# A nanobody against a YopX domain protein

A tryptophan set in a β-strand stands out among the residues of this site, which spans strands, helices and loops. The target is a YopX protein domain-containing protein from Ruthenibacterium lactatiformans, and the binder is a nanobody. All structures and changes in binding described here come from computation, not experiment.

Target sequence: MKKLWKFEWDSDYAFIGGIFKATDEQIKNAIGKTIYLGEAEGKHSEVYGVLEENDIVLVSDNPIAVKIIPEFGYNPLGYISDEDV

Starting nanobody: QVQLQESGGGLVQAGGSLRLSCAVSGSISNIIMMDWYRQAPGKQRELVASLIDNIPAGYADSVKGRFTITRDNAKNTVYLQMNSLKPEDTAVYYCHAIRARRGVLGGNDHYWGQGTQVTVSS

This is the structural model for those sequences.
């Protein structure tokens, strides 16, 4: 069952985040992995780091909310670095 | 605790407009989502509109283009502007809030208002 999650990193240079959809298992498997966002922004930043539990917050587990609310910003699960796998 | 109080319901003719208000008070830190739900007689409560981080995030298909959810941060009040009302919009409308707890293990707290009746006559 997919839920609605919020991702957020706050750095000296930028606030980066998003609203995305994932299962609990997908979240569990992503925690501790390296996320590389610099490729998603092209050449403007090299943003990467290890995804920590406190970087992600549950927004809603209501299936209707998951259906009607679109993703926006970054889904960190789509940026897991191949170097760590 | 978070306290939610709806107001602005009433009787209106089809094609008319109403604006619902939800006053938010108490400990409001980490409120990540504010919603309007509605429940018509004999039907299940359904999600109508949502804000995430004070930004409109989604609407039920049945109300898209007619309803607008907004927030006035200075008044700690969430609004539902309802235009082009139809008899099918008749329901009790509920304000709902979700407080996030930090981390993937934190979960959520849910808060509900008592509801306000909207009746749309043909």
């Amino acid at each position: 069952m997919k839920k609605l999650w919020k991702f957020e990193w706050d750095s000296d240079y930028a606030f980066i985040g998003g609203i995305f959809k994932a299962t609990d298992e997908q979240i569990k498997n992503a925690i501790g992995k390296t996320i590389y966002l610099g490729e998603a922004e092209g050449k403007h930043s090299e943003v990467y780091g290890v995804l920590e539990e406190n970087d992600i917050v549950l927004v809603s587990d209501n299936p209707i909310a998951v259906k009607i609310i679109p993703e926006f910003g970054y889904n960190p699960l789509g940026y897991i670095s191949d170097e760590d796998v | 605790q978070v306290q939610l109080q709806e107001s602005g319901g009433g009787l209106v003719q089809a094609g008319g407009s109403l604006r619902l208000s939800c006053a938010v008070s108490g400990s409001i830190s980490n409120i990540i989502m504010m919603d309007w739900y509605r429940q018509a007689p004999g039907k299940q409560r359904e999600l109508v509109a949502s804000l995430i981080d004070n930004i409109p995030a989604g609407y039920a298909d049945s109300v898209k283009g007619r309803f607008t959810i907004t927030r006035d941060n200075a008044k700690n009040t969430v609004y539902l502007q309802m235009n082009s009302l139809k008899p099918e919009d008749t329901a009790v409308y509920y304000c709902h809030a979700i407080r996030a707890r930090r981390g993937v293990l934190g979960g959520n707290d849910h808060y509900w208002g008592q509801g306000t009746q909207v009746t749309v006559s043909s």

Residues are numbered sequentially along each chain, not by an antibody scheme. Every swap is in the nanobody, and each step is compared with the reference, the best design up to that point.

## The three loops and the target's strands

What does Ile32→Leu/Asp53→Glu/Asn108→Tyr do? It causes a large predicted loss. In the reference, Ile32 of CDR1 rests on target Lys6 and Val59, Asp53 of CDR2 forms a salt bridge with that lysine, and Asn108 of CDR3 hydrogen-bonds to the backbone of target Leu58. The variant has no reliable modelled placement, so the blame cannot be divided.

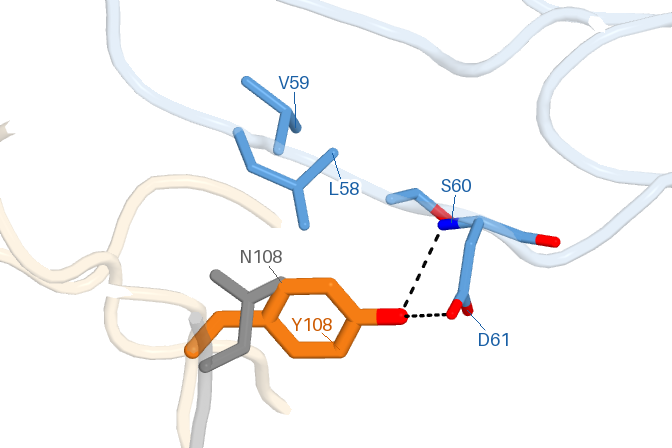
Asn108→Tyr beside target Leu58, Val59, Ser60 and Asp61, with the old side chain gray, the new one orange and target residues blue. These views use one predicted model apiece and draw its polar contacts as dashes; the text follows the consensus of the predictions, so the two can differ.

How does Ser50→Leu/Val104→Asp fare? It is a poorer predicted binder. Leu50 in CDR2 reaches target Ala65, Ile68 and Ile69, where serine only grazed Ile69. In CDR3, however, Asp104 gives up valine's packing on target Trp5, Ile27, Glu53 and Ile56. A carboxylate probably suits this largely oily patch badly, especially beside a glutamate.

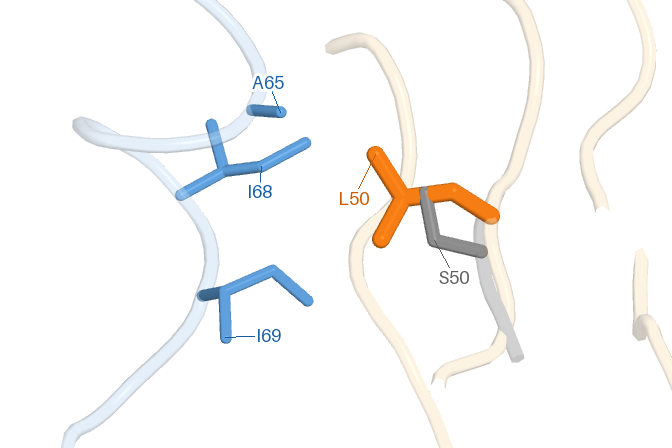
Ser50→Leu with target Ala65, Ile68 and Ile69.

What comes of Ile52→Val/Ile98→Ser/Val104→Leu? The result is a predicted gain and becomes the reference. Val52 in CDR2 keeps isoleucine's contacts with target Ile19, Val59 and Ile69, while Ser98 in CDR3 only brushes Val59. Leu104 lies on target Ile31, Glu53 and Ile56. Binder Ile55 and Pro56 also pick up nonpolar contacts, but no single swap can take the credit.

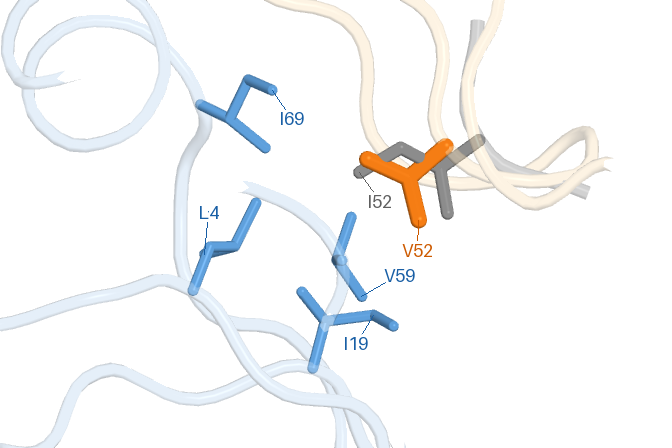
Ile52→Val with target Ile19, Val59 and Ile69.

What is the effect of Ser50→Phe/Tyr59→Ser/Asn108→Phe? Predicted binding is about the same, and the reference stays. Phe50 adds target Pro70 to its Ile69 contact, and Ser59 loses tyrosine's faint touch on target Ile68. Phe108 covers target Leu58 through Asp61 but cannot make asparagine's hydrogen bonds to the backbone. The pose shifts, and added packing may offset the lost bonds.

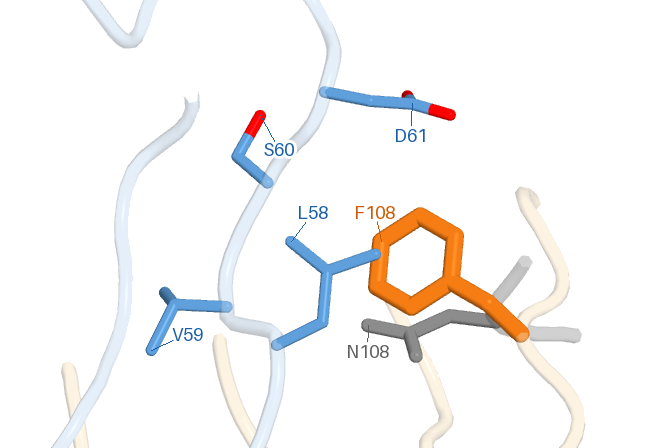
Asn108→Phe with target Leu58, Val59, Ser60 and Asp61.

How does Leu104→Pro compare? It makes no clear predicted difference and is not kept. Proline retains target Glu53 and Ile56 and exchanges Ile31 for Trp5 and Ile27. This patch seems to accept nonpolar side chains of several shapes.

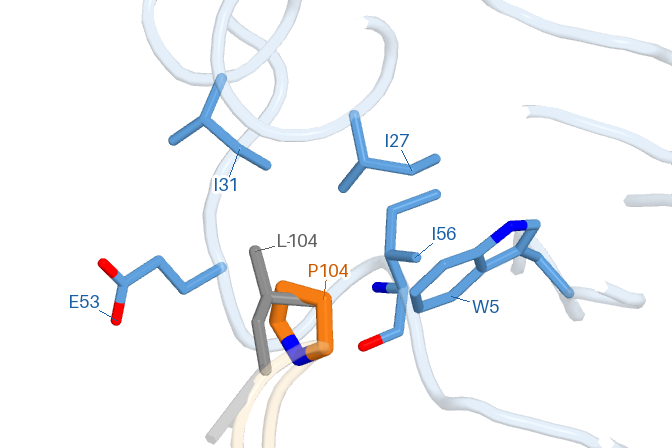
Leu104→Pro with target Trp5, Ile27, Ile31, Glu53 and Ile56.

## Around target Pro70 and Val59

What happens with Ala57→Gly/Gly58→Lys/Gly107→Asn? The set is computed to be unfavorable. Lys58 in CDR2 lies across target Ile68, Ile69 and Pro70, far more contact than glycine made. Gly57 loses alanine's light touch on the same loop, and Asn107 loses glycine's on target Leu58. Packing by binder Leu47, Ser50 and Pro56 also thins, and no one cause stands out.

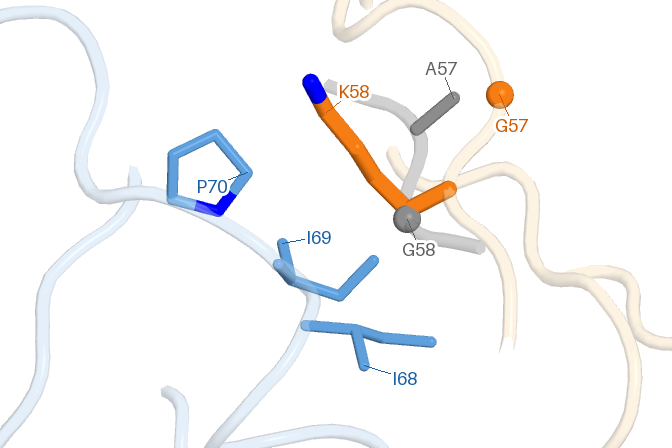
Gly58→Lys and Ala57→Gly with target Ile68, Ile69 and Pro70.

Where does Ile32→Met lead? It gives a predicted loss. Methionine keeps target Val59 and adds Lys6 and Val57, yet binder Pro56 and Leu104 lose contacts elsewhere. The longer, more flexible chain may disturb how the other loops sit.

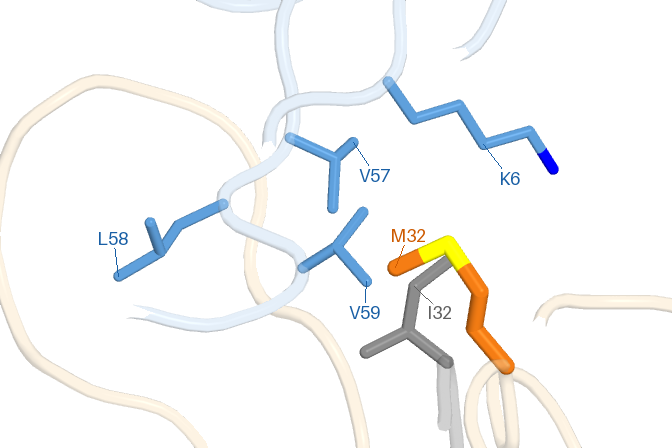
Ile32→Met with target Lys6, Val57, Leu58 and Val59.

And Gly58→Asp on its own? This is a better predicted binder and the new reference. Glycine only skimmed target Ile68 and Ile69, whereas aspartate rests on Pro70. The pose shifts: binder Met33 and framework Leu47 gain target Ile69, while Leu47 leaves Ile64 and Ala65. With no salt bridge to explain it, the benefit may come from this reseating.

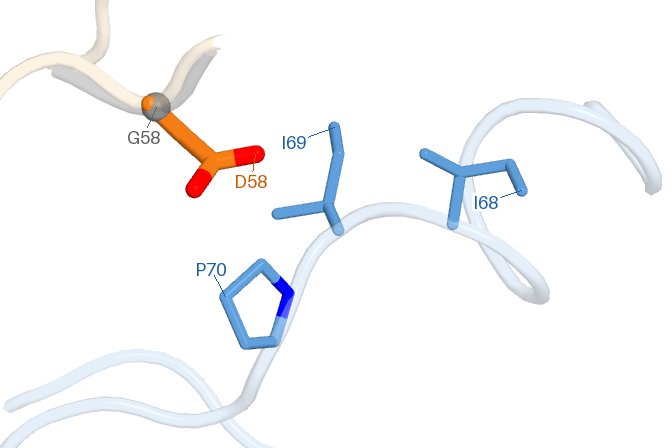
Gly58→Asp with target Ile68, Ile69 and Pro70, the old binder laid onto the new pose.

## CDR3 near target Trp5 and Asp61

What does Arg99→Ala/Leu105→Phe change? The pair is computed to be favorable and is carried forward. Position 99 in CDR3 has no lasting target contact before or after. Phe105 keeps leucine's contacts with target Asp24 and Lys28 and extends to Trp5 and Ile27. A broad ring plausibly fills this space between helix and strand better, though removing the arginine may also contribute.

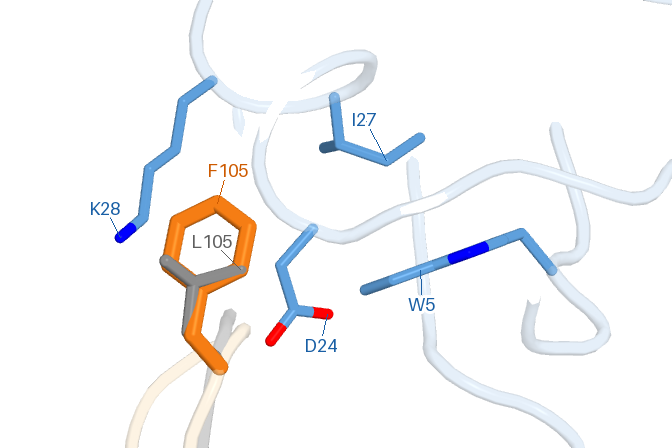
Leu105→Phe with target Trp5, Asp24, Ile27 and Lys28.

What follows from Leu104→Asn/Phe105→Tyr? The variant is a much poorer predicted binder, with no dependable pose. In the reference, Leu104 covers target Trp5, Glu53 and Ile56, and Phe105 shares the tryptophan. Both swaps add polar groups, which are probably costly to bury here.

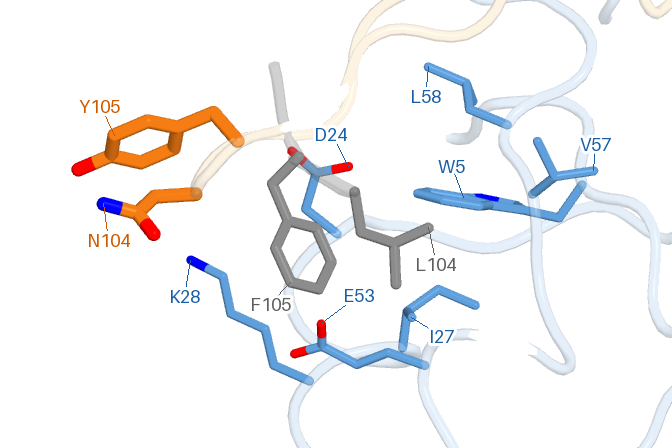
Leu104→Asn/Phe105→Tyr near target Trp5, Ile27, Lys28 and Glu53, the variant laid onto the earlier design's pose.

How does Asp58→Arg/His110→Arg turn out? It brings a large predicted loss. Arg58 still lies on target Pro70. In CDR3, Arg110 turns histidine's hydrogen bond to target Asp61 into a salt bridge and keeps the contact with Asn62. However, binder Asn108 loses its bond to the backbone of target Ser60, and Met33 leaves target Ile69. A new salt bridge does not guarantee a better interface.

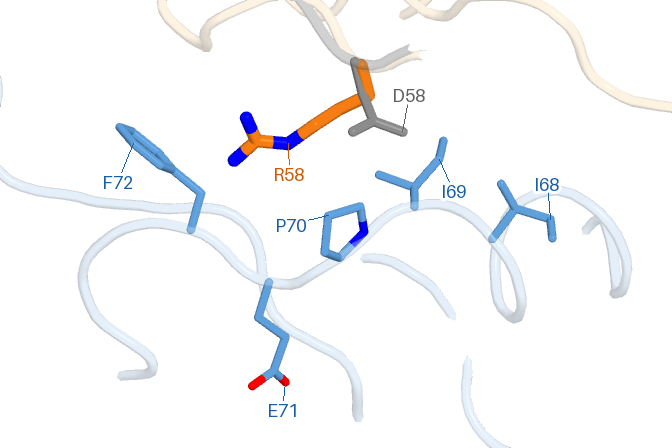
Asp58→Arg with target Ile68, Ile69, Pro70, Glu71 and Phe72.

What about Ile32→Phe/Phe105→His/Gly107→Asp? The combination is computed to be strongly unfavorable, and no convincing complex emerges. It replaces the isoleucine on target Val57 and Val59, puts a more polar ring where phenylalanine met target Trp5, and adds an acid near target Asp61. Any of these could contribute.

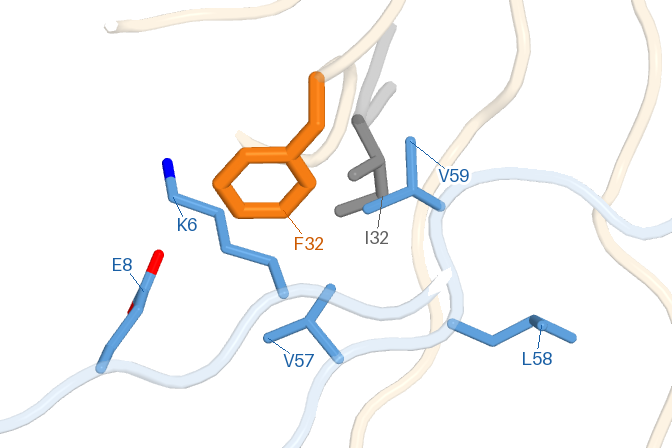
Ile32→Phe with target Lys6, Glu8, Val57, Leu58 and Val59.

## The Val57–Ser60 strand and the Phe72 patch

What does Ser98→Asn do? It yields a poorer predicted binder. In the current reference, serine hydrogen-bonds to the backbone of target Val59, but asparagine merely rests against Ser60. The short hydroxyl group seems better placed to reach the strand.

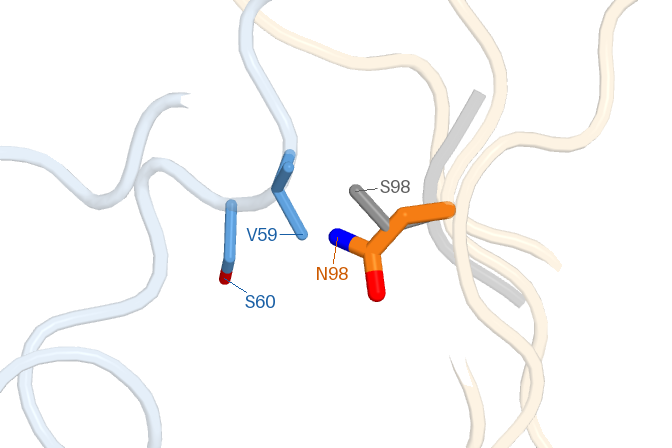
Ser98→Asn with target Val59 and Ser60.

How does the isomer swap Ile55→Leu fare? The predicted loss is large. Isoleucine in CDR2 nestles among target Phe15, Gly18, Ile19 and Phe72, and leucine keeps only Ile19. The side chains are equal in size and similarly oily, so the position of the branch probably decides the fit.

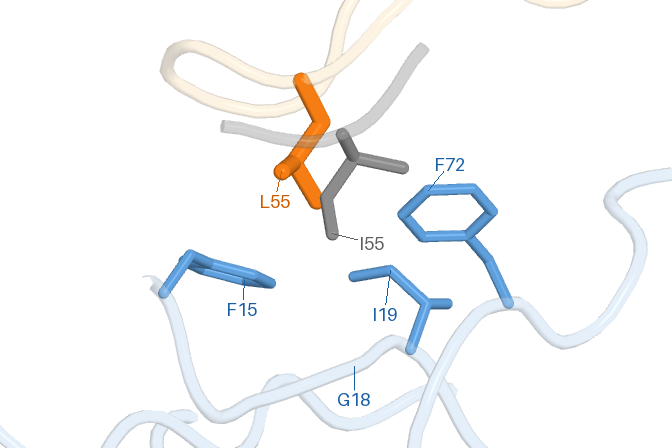
Ile55→Leu with target Phe15, Gly18, Ile19 and Phe72.

What happens when Ile32→Phe is made alone? It is computed to be highly unfavorable. The ring keeps target Val57 but loses Val59. Hydrogen bonds from binder Ser98 to target Val59 and from the Asp53 backbone to target Lys6 also disappear, suggesting that the bulk displaces neighboring loops. This swap could by itself account for the earlier loss that included it.

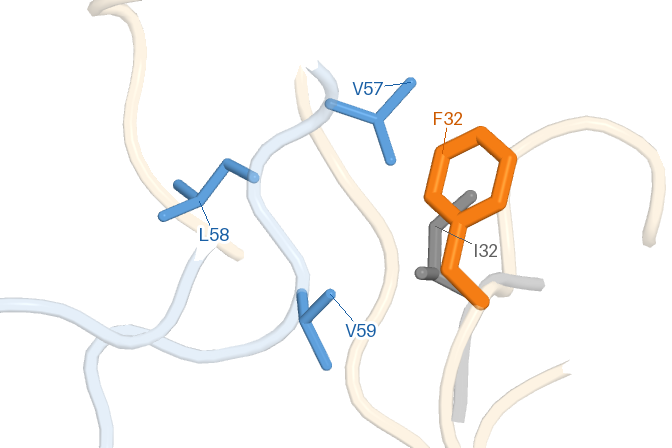
Ile32→Phe with target Val57, Leu58 and Val59.

What comes of Ile32→Met/Ser98→Gly/Leu104→Arg? Predicted binding falls steeply, and the nanobody finds no trustworthy placement. Methionine at 32 was already unfavorable alone, glycine lacks the hydroxyl that bonded to target Val59, and arginine brings charge to the patch at target Trp5 and Ile56. Their shares cannot be separated.

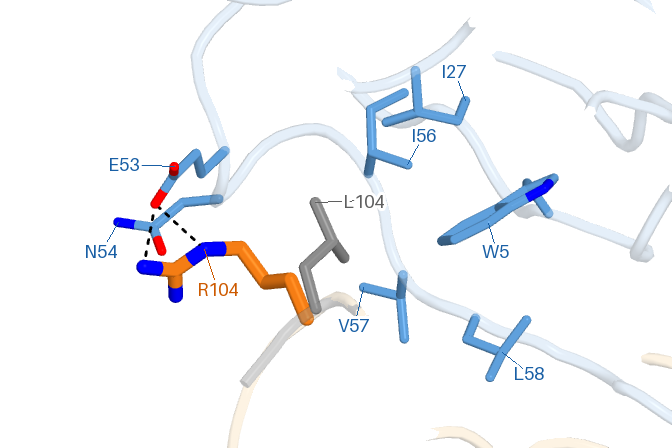
Leu104→Arg with target Trp5, Ile27, Glu53 and Ile56.

How does Ile32→Val compare? The prediction is essentially unchanged, so isoleucine stays. Valine holds target Val59 and lets go of Val57. Set beside methionine and phenylalanine, this suggests that a compact, β-branched shape matters more here than reach.

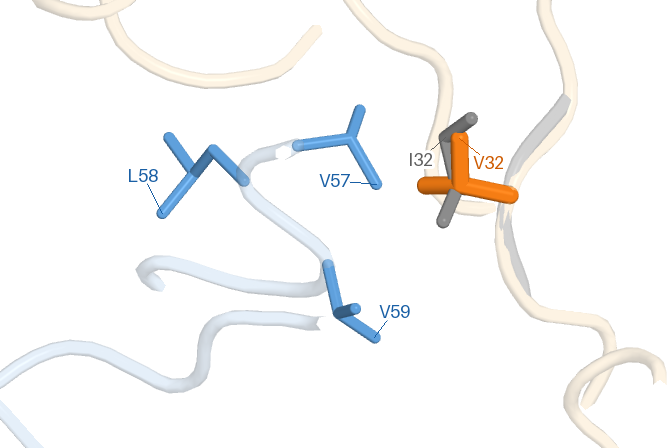
Ile32→Val with target Val57, Leu58 and Val59.

What is the result of Asp58→Val/Ser98→Ala/Asn108→Lys? It is a far poorer predicted binder, without a credible pose. The swaps remove the aspartate on target Pro70, the hydroxyl bonded to target Val59, and the amide of Asn108, a residue that now bonds to the backbone of target Leu58, Ser60 and Asp61. Losing so much polar anchoring is a plausible cause.

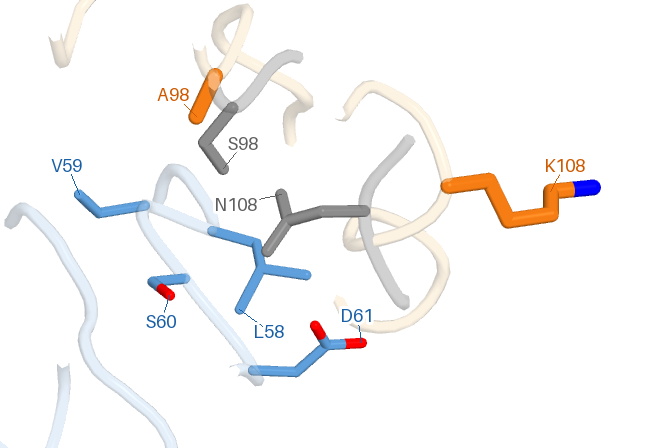
Asn108→Lys and Ser98→Ala with target Leu58, Val59, Ser60 and Asp61.

And Asp53→Tyr/Pro56→Met? A large predicted loss results, with the pose too uncertain to interpret. In the reference, the Asp53 backbone bonds to target Lys6 and Pro56 rests on target Phe72. Adding bulk and removing proline's rigidity may reshape the CDR2 turn that carries Ile55.

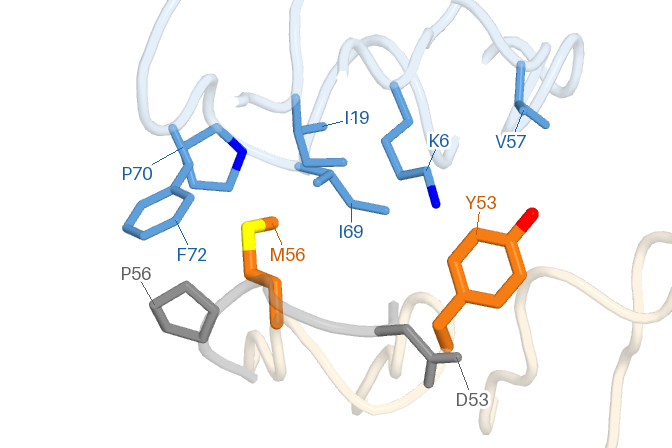
Pro56→Met and Asp53→Tyr with target Lys6, Ile19, Pro70 and Phe72.

## The whole interface

The best design carries Ile52→Val/Gly58→Asp/Ile98→Ser/Arg99→Ala/Val104→Leu/Leu105→Phe. It is a far better predicted binder than the start, and its interface is modelled with confidence.

Its sequence: QVQLQESGGGLVQAGGSLRLSCAVSGSISNIIMMDWYRQAPGKQRELVASLVDNIPADYADSVKGRFTITRDNAKNTVYLQMNSLKPEDTAVYYCHASAARRGLFGGNDHYWGQGTQVTVSS

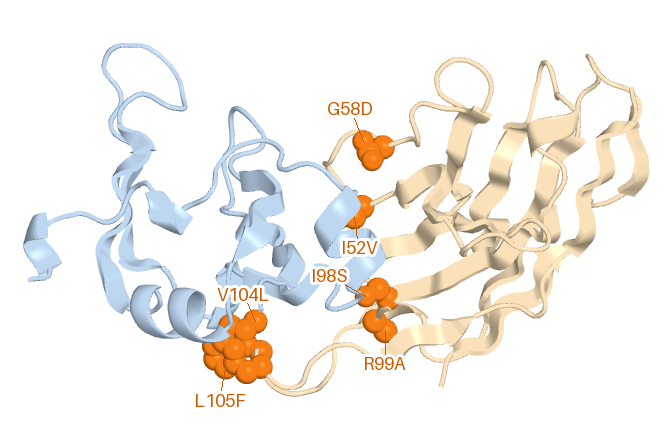
The whole final complex, with the target pale blue, the binder pale orange and side chains that differ from the start as orange spheres.

The predictions favor nonpolar cover around target Trp5, with leucine or proline at binder position 104 and phenylalanine at 105. They favor isoleucine at 55, against target Phe15, Ile19 and Phe72, and isoleucine or valine at 32, against target Val59. Binder Met33, Leu47 and Ser50 add packing on target Ile69.

Between these patches, the predictions favor small polar groups that bond to the target's backbone: serine at 98 and asparagine at 108, although phenylalanine at 108 is tolerated in one combination. Aspartate is the preferred residue at 58, beside target Pro70.

The clearest swaps to avoid, each unfavorable alone in the predictions, are methionine or phenylalanine at 32, leucine at 55 and asparagine at 98. Polar or charged residues at 104 and 105, and basic ones at 58, also accompany predicted losses, though only in combination with other swaps.